The starting design was a 69-residue minibinder set against a mostly helical surface of a STAS domain-containing protein from Piscirickettsiaceae.

Target sequence, possibly one domain of the protein: MSSTITLNDSLIINQIEQQFSQLGAQFNEAETDILLDGEAVDTIDTSGLQCLLMLIQNAIAQGKSVSWLNASETLKTSAEKLGLNQALQLS

Starting binder: PDLTISGFLQFLLENIEEIIENIEDLEIVRQIVREYQEWFRSAERAGDEEAAEKLRRIVEIIEEHLRRQ

Modelled complex:
């Protein structure tokens, strides 16, 4: 069954500890298929993108699948700038 | 488990070189190092010696990459 995880509007260095802890719990509670909803993301920096990368890679390593329901233009543009589209499952 | 801030910083340390090697625009790499330098200073100010040390190592990796270009 799928679990939907909704991203906050900001994933930036100033909030990364709290955001990482909250998202980590949601990824751990998801059992099989994760659907990410990133429509709300309007501010993200390198720390936020790498946080997502770690969580996605960890979920895949546990045998879960990860895909996107939605991704904001800000999220997609930022991921492309770092060459992370494929690693983040955005392409 | 490893989904702690310390584990996250270790993940960054293990993966940062591969990420920056694939970035052609060096100004983007310079922006990344500035973000990590700021995080390093914040960790020092908070007295988080473990985070500061891992962040210092991340900054060194990025700076060495920039010197080789």
């Amino acid at each position: 069954m799928s679990s939907t995880i909704t991203l906050n509007d900001s994933l930036i260095i100033n909030q990364i500890e709290q955001q990482f802890s909250q998202l980590g719990a949601q990824f751990n509670e998801a059992e099989t298929d994760i659907l990410l909803d990133g429509e709300a993301v309007d501010t993200i920096d390198t720390s936020g993108l790498q946080c997502l990368l770690m969580l996605i890679q960890n979920a895949i390593a546990q045998g879960k699948s990860v895909s996107w329901l939605n991704a904001s233009e800000t999220l997609k543009t930022s991921a492309e700038k770092l060459g992370l589209n494929q690693a983040l499952q955005l392409s | 488990p490893d989904l702690t801030i310390s584990g996250f910083l270790q993940f960054l340390l293990e993966n940062i070189e591969e990420i920056i090697e694939n970035i052609e625009d060096l100004e983007i790499v310079r922006q990344i190092v500035r973000e990590y330098q700021e995080w390093f200073r914040s960790a020092e100010r908070a007295g988080d010696e473990e985070a500061a040390e891992k962040l210092r190592r991340i900054v060194e990796i990025i700076e060495e990459h920039l010197r080789r270009q």

Binder helix 1 laid I5, F8 and F11 across a patch that included target F20, L53 and M54, while binder L12 and I19 met target Q50. From helix 2, Y36 hydrogen-bonded to that same glutamine, E35 bonded to target T46, and W39 rested on target I13, I16 and S47.

All structures here were computed, and every outcome reflects a predicted interface score rather than a measured affinity. Each design made one change to the best binder so far, called the reference, and was judged against it.

## Design 1: I16Y

I16Y put an aromatic ring on binder helix 1, where isoleucine had only grazed target Q50. Predicted binding was reduced, and the starting design remained the reference. The tyrosine packed against Q50, but binder Y36 lost its hydrogen bond to that residue, suggesting that the added bulk disturbed a more useful polar contact.

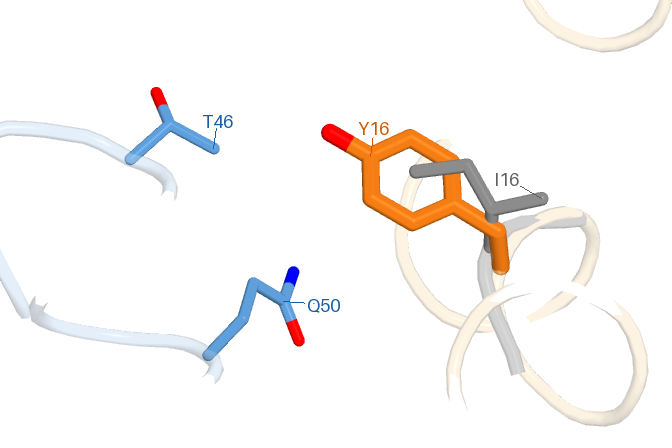
Binder change I16Y beside target T46 and Q50, with the old side chain gray, the new one orange and target residues blue. These views use one predicted model apiece and draw its polar contacts as dashes; the description keeps to bonds found in a majority of the models.

## Design 2: F40L

Binder F40, in helix 2, had no consistent contact with the target and was changed to leucine. F40L was superior by the score and became the reference. The leucine made no lasting contact either, so the interface contacts did not explain the gain.

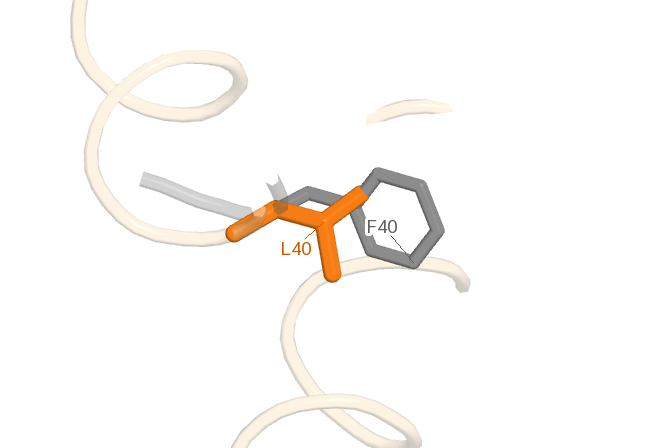
Binder change F40L, with no target residue near enough to be drawn.

## Design 3: P1L

At the binder's N-terminus, P1L replaced a proline that brushed target N58. The change was predicted to be deleterious and was dropped. Leucine packed on N58, while binder L3 lost its contact there and binder E35 and D48 drew away from target D45 and E17. The new contact may have come at the price of a shift in how the binder sat.

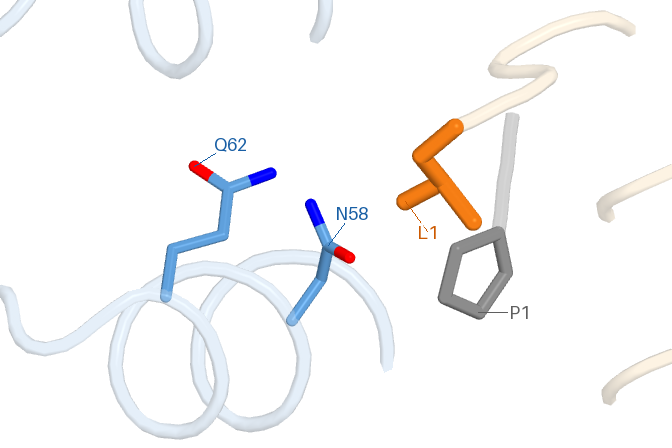
Binder change P1L near target N58 and Q62.

## Design 4: W39H

W39H placed a smaller, more polar ring in binder helix 2, where tryptophan had covered target I13 and I16. Predicted binding was greatly reduced, so tryptophan stayed. Histidine kept target I13 and hydrogen-bonded to target D45, but no longer packed on target I16, and binder L3, I5 and F11 each lost a contact. The hydrogen bond apparently could not make up for the missing nonpolar surface.

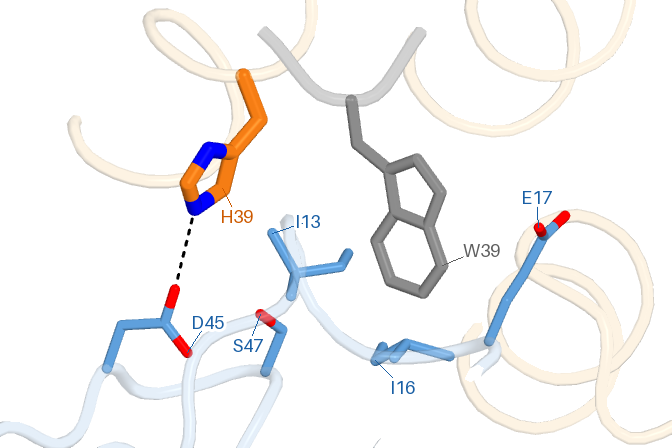
Binder change W39H among target I13, I16, E17, D45 and S47.

## Design 5: I5M

Early in binder helix 1, I5M replaced an isoleucine lying against target E17 and F20. Predicted binding was improved, and the change joined F40L in the reference. Methionine met the same two residues, while binder I32 lost its contact with target T46. A flexible, unbranched chain may have fitted the face of F20 better, though the contacts alone did not show why.

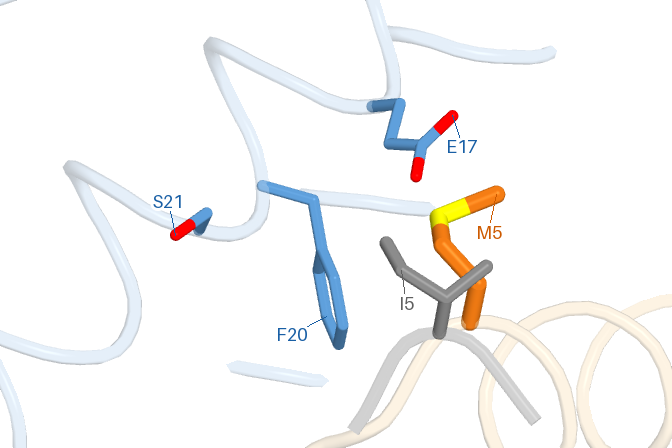
Binder change I5M beside target E17, F20 and S21.

## Design 6: D2N

D2N removed a negative charge from the binder's opening loop, at a residue with no regular partner on the target. It was predicted to be neutral and was not adopted. Asparagine found no partner either, consistent with a position where charge mattered little.

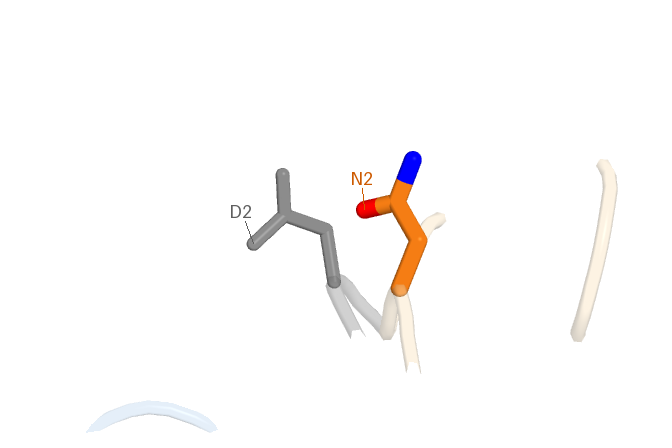
Binder change D2N, with no target residue within drawing distance.

## Design 7: I32L

Binder I32, in helix 2, leaned on target L82, and I32L moved its branch point without altering its size. The design was inferior by the score and was set aside. Leucine lost L82 and only skimmed target T46, while binder M5 and W39 lost target F20 and S47, respectively. Shape seemed to matter here beyond hydrophobicity alone.

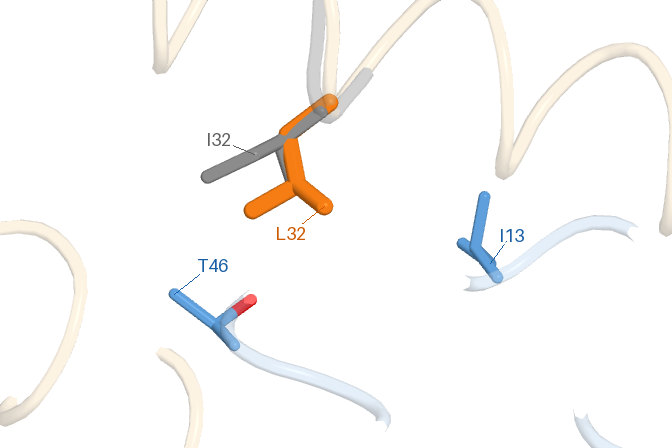
Binder change I32L near target I13 and T46, with the old binder laid onto the new pose.

## Design 8: F11L

F11L removed a ring from binder helix 1 that had touched target Q50, L53, M54 and Q57. Predicted binding was sharply reduced, and the reference stood. The binder could not be placed reliably, so there were no new contacts to interpret. Leucine was plausibly too small to span that patch.

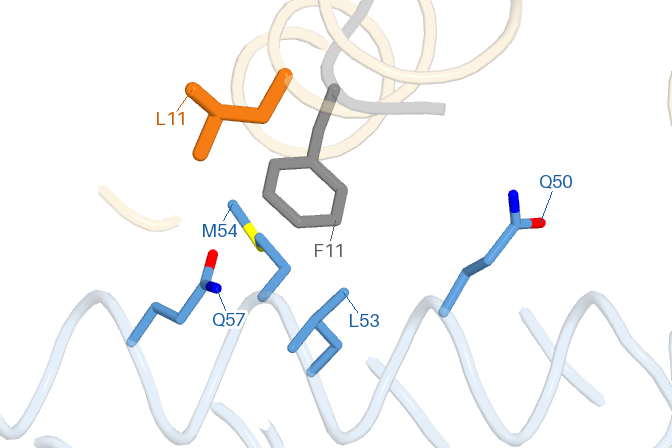
Binder change F11L with target Q50, L53, M54 and Q57.

## Design 9: W39V

W39V substituted a short, branched side chain for the binder tryptophan on target I13, I16 and S47. This was predicted to be strongly deleterious and was discarded. No trustworthy bound arrangement emerged. Valine probably lacked the reach to cover the two isoleucines, and it is also a relatively poor helix former.

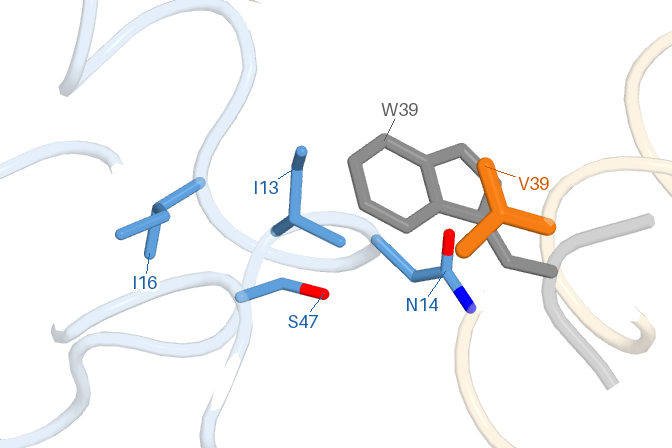
Binder change W39V with target I13, N14, I16 and S47.

## Design 10: F11M

F11M exchanged the binder ring on target Q50, L53, M54 and Q57 for a flexible chain. By the score, the design was far inferior, and phenylalanine was retained. Methionine held only M54 of the four. Binder L3 and E35 gained contacts, but binder F8 lost target I16 and binder I19 lost target Q50. A broad, flat ring appeared to bridge this surface in a way that a narrow chain could not.

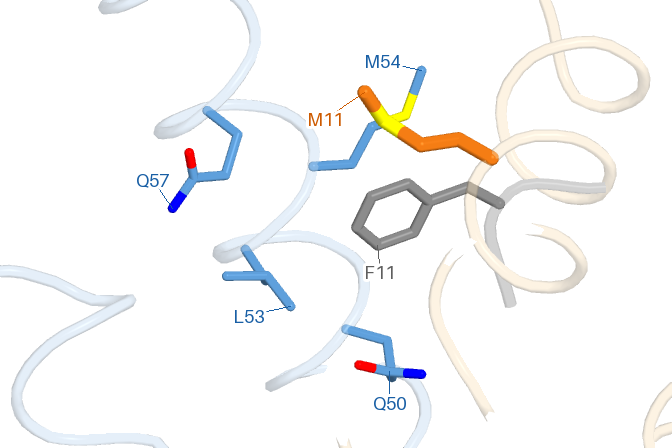
Binder change F11M against target Q50, L53, M54 and Q57.

## Design 11: W39Y

With W39Y, a phenol replaced the binder's indole over target I13, I16 and S47. Predicted binding was greatly improved, and the reference now carried F40L, I5M and W39Y. Tyrosine kept all three partners, and nearby binder residues gained packing: I32 on target T46, Y36 on target S47 and E38 on target I13. The slimmer ring probably let helix 2 settle more snugly while still covering the nonpolar patch.

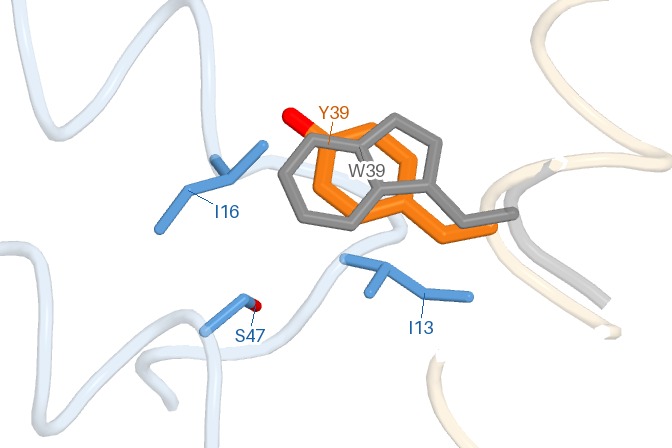
Binder change W39Y over target I13, I16 and S47.

## Design 12: D2N

D2N was made again in the updated reference, where the binder's aspartate lightly touched target M54. Predicted binding was essentially unchanged, and aspartate stayed. Asparagine made only glancing contact with target M54 and N58, presumably too little to count.

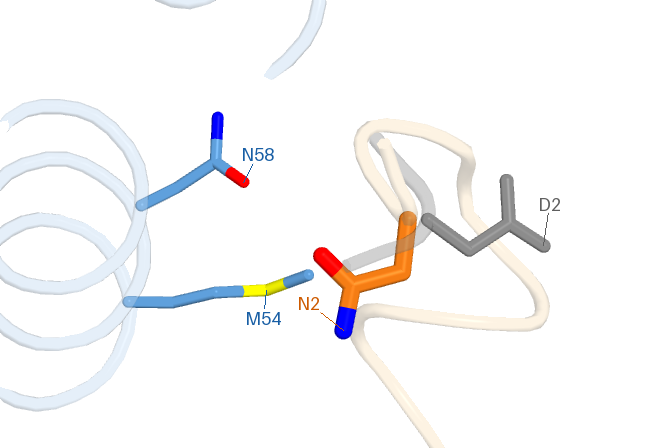
Binder change D2N near target M54 and N58.

## Design 13: F11W

F11W enlarged the binder ring that sat on target Q50, L53, M54 and Q57. The change was predicted to be highly deleterious and was not kept. Tryptophan retained the first three but lost Q57. Although binder F8 gained target Q50, binder L3, M5 and F8 all lost target F20. The larger ring may have levered the start of helix 1 away, so aromatic character alone seemed insufficient.

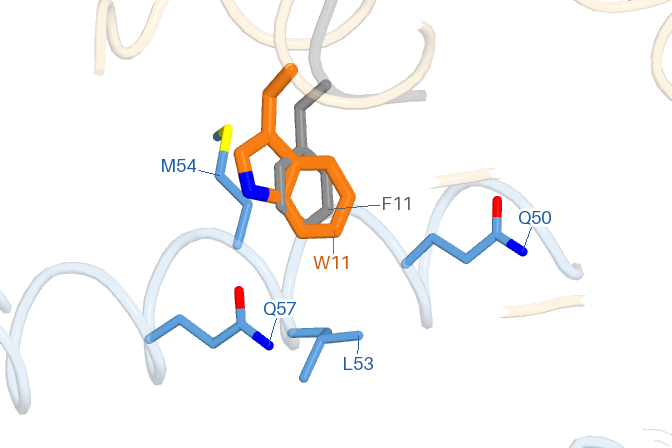
Binder change F11W beside target Q50, L53, M54 and Q57.

## Design 14: N15T

In binder helix 1, N15T replaced an asparagine that scarcely reached target Q50. It was predicted to be beneficial and was carried into the reference. Threonine hydrogen-bonded to Q50, as did the backbone of binder L12, while binder Y36 gave up its packing on target S47. The compact hydroxyl side chain likely helped satisfy the glutamine's amide, which is costly to bury without partners.

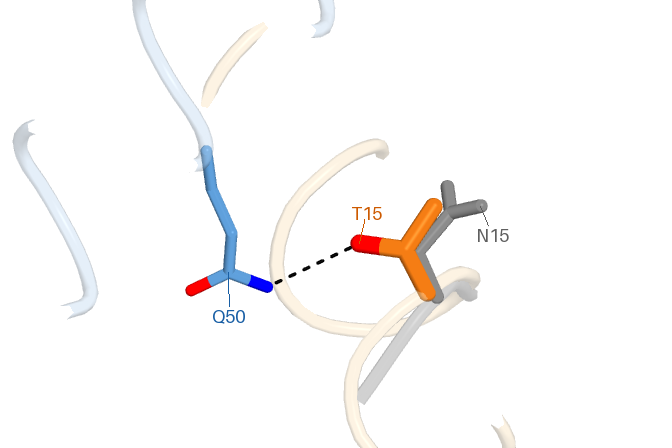
Binder change N15T next to target Q50.

## Design 15: Y39M

Y39M traded the binder tyrosine on target I13, I16 and S47 for a nonaromatic chain. The result was far inferior by the score, leaving tyrosine in place. Methionine reached only I13. Together with the histidine and valine designs, this suggested that the site called for a wide, largely nonpolar ring face.

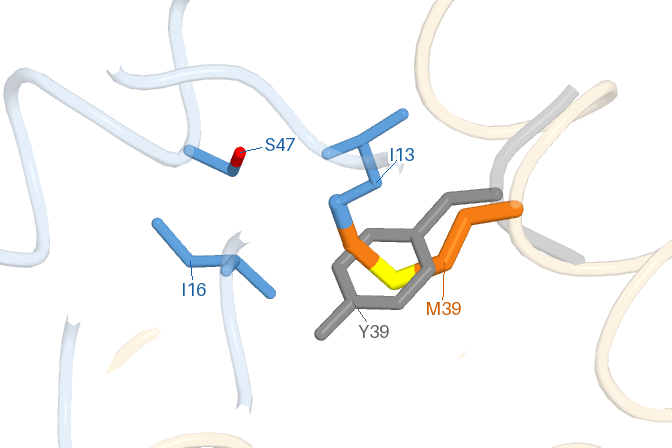
Binder change Y39M with target I13, I16 and S47.

## Design 16: I32F

I32F introduced a ring where the binder's isoleucine touched target T46 and L82. Predicted binding was much reduced, and the change was rejected. Phenylalanine kept both partners, but the bond between the binder L12 backbone and target Q50 disappeared. Extra bulk may have shifted the helices, although that loss hardly explained so large a drop.

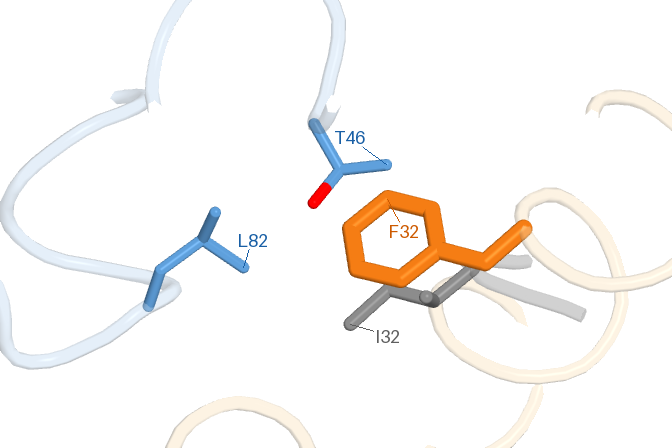
Binder change I32F beside target T46 and L82.

## Design 17: I16H

I16H put a polar ring in place of the binder isoleucine at the fringe of target T46 and Q50. It was predicted to be severely deleterious, and the reference was kept. Histidine made little contact with Q50, yet that glutamine lost its packing with binder F11 and its hydrogen bonds to binder L12 and T15. As with tyrosine, a ring here seemed to upset the network around Q50.

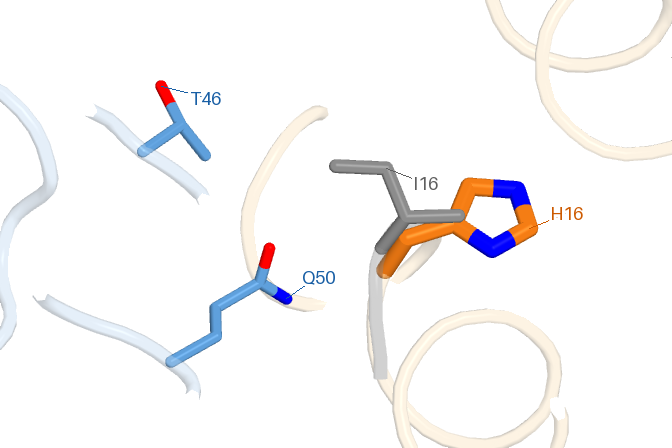
Binder change I16H near target T46 and Q50.

## The resulting binder and what the predictions favored

The best binder was design 14, which combined I5M, N15T, W39Y and F40L. It was far superior to the start by the score, and its interface was predicted with confidence.

Final binder: PDLTMSGFLQFLLETIEEIIENIEDLEIVRQIVREYQEYLRSAERAGDEEAAEKLRRIVEIIEEHLRRQ

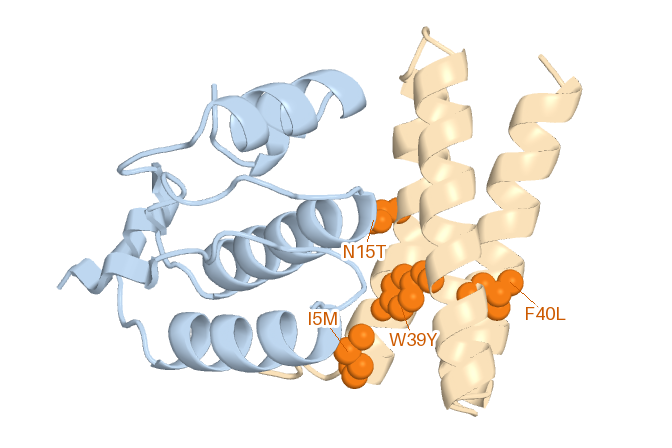
The whole final complex, with the target pale blue, the binder pale orange and side chains that differ from the start as orange spheres.

The predictions favored two aromatic anchors of particular size. At binder position 11, phenylalanine spanned target Q50, L53, M54 and Q57, and far outscored leucine, methionine and tryptophan. At binder position 39, tyrosine suited target I13, I16 and S47 best, with tryptophan next. Binder L3 and F8, neither of them varied, extended the nonpolar contact, and methionine was preferred to isoleucine at binder position 5. Binder position 32 favored isoleucine against target T46 and L82, while leucine at binder position 40 helped for no evident reason.

The polar center was target Q50, hydrogen-bonded by binder T15, Y36 and the L12 backbone, and every design that lost one of those bonds scored lower. Binder E35 also bonded to target T46. It and binder D48 lay near like charges, target D45 and E17 respectively, but neither was tested.

On these predictions, the changes to avoid were rings at binder position 16, a reshaped or enlarged side chain at 32, leucine at 1, and small or nonaromatic residues at either anchor. The favored binder kept close-fitting rings at 11 and 39 and gave target Q50 both room and hydrogen-bond partners.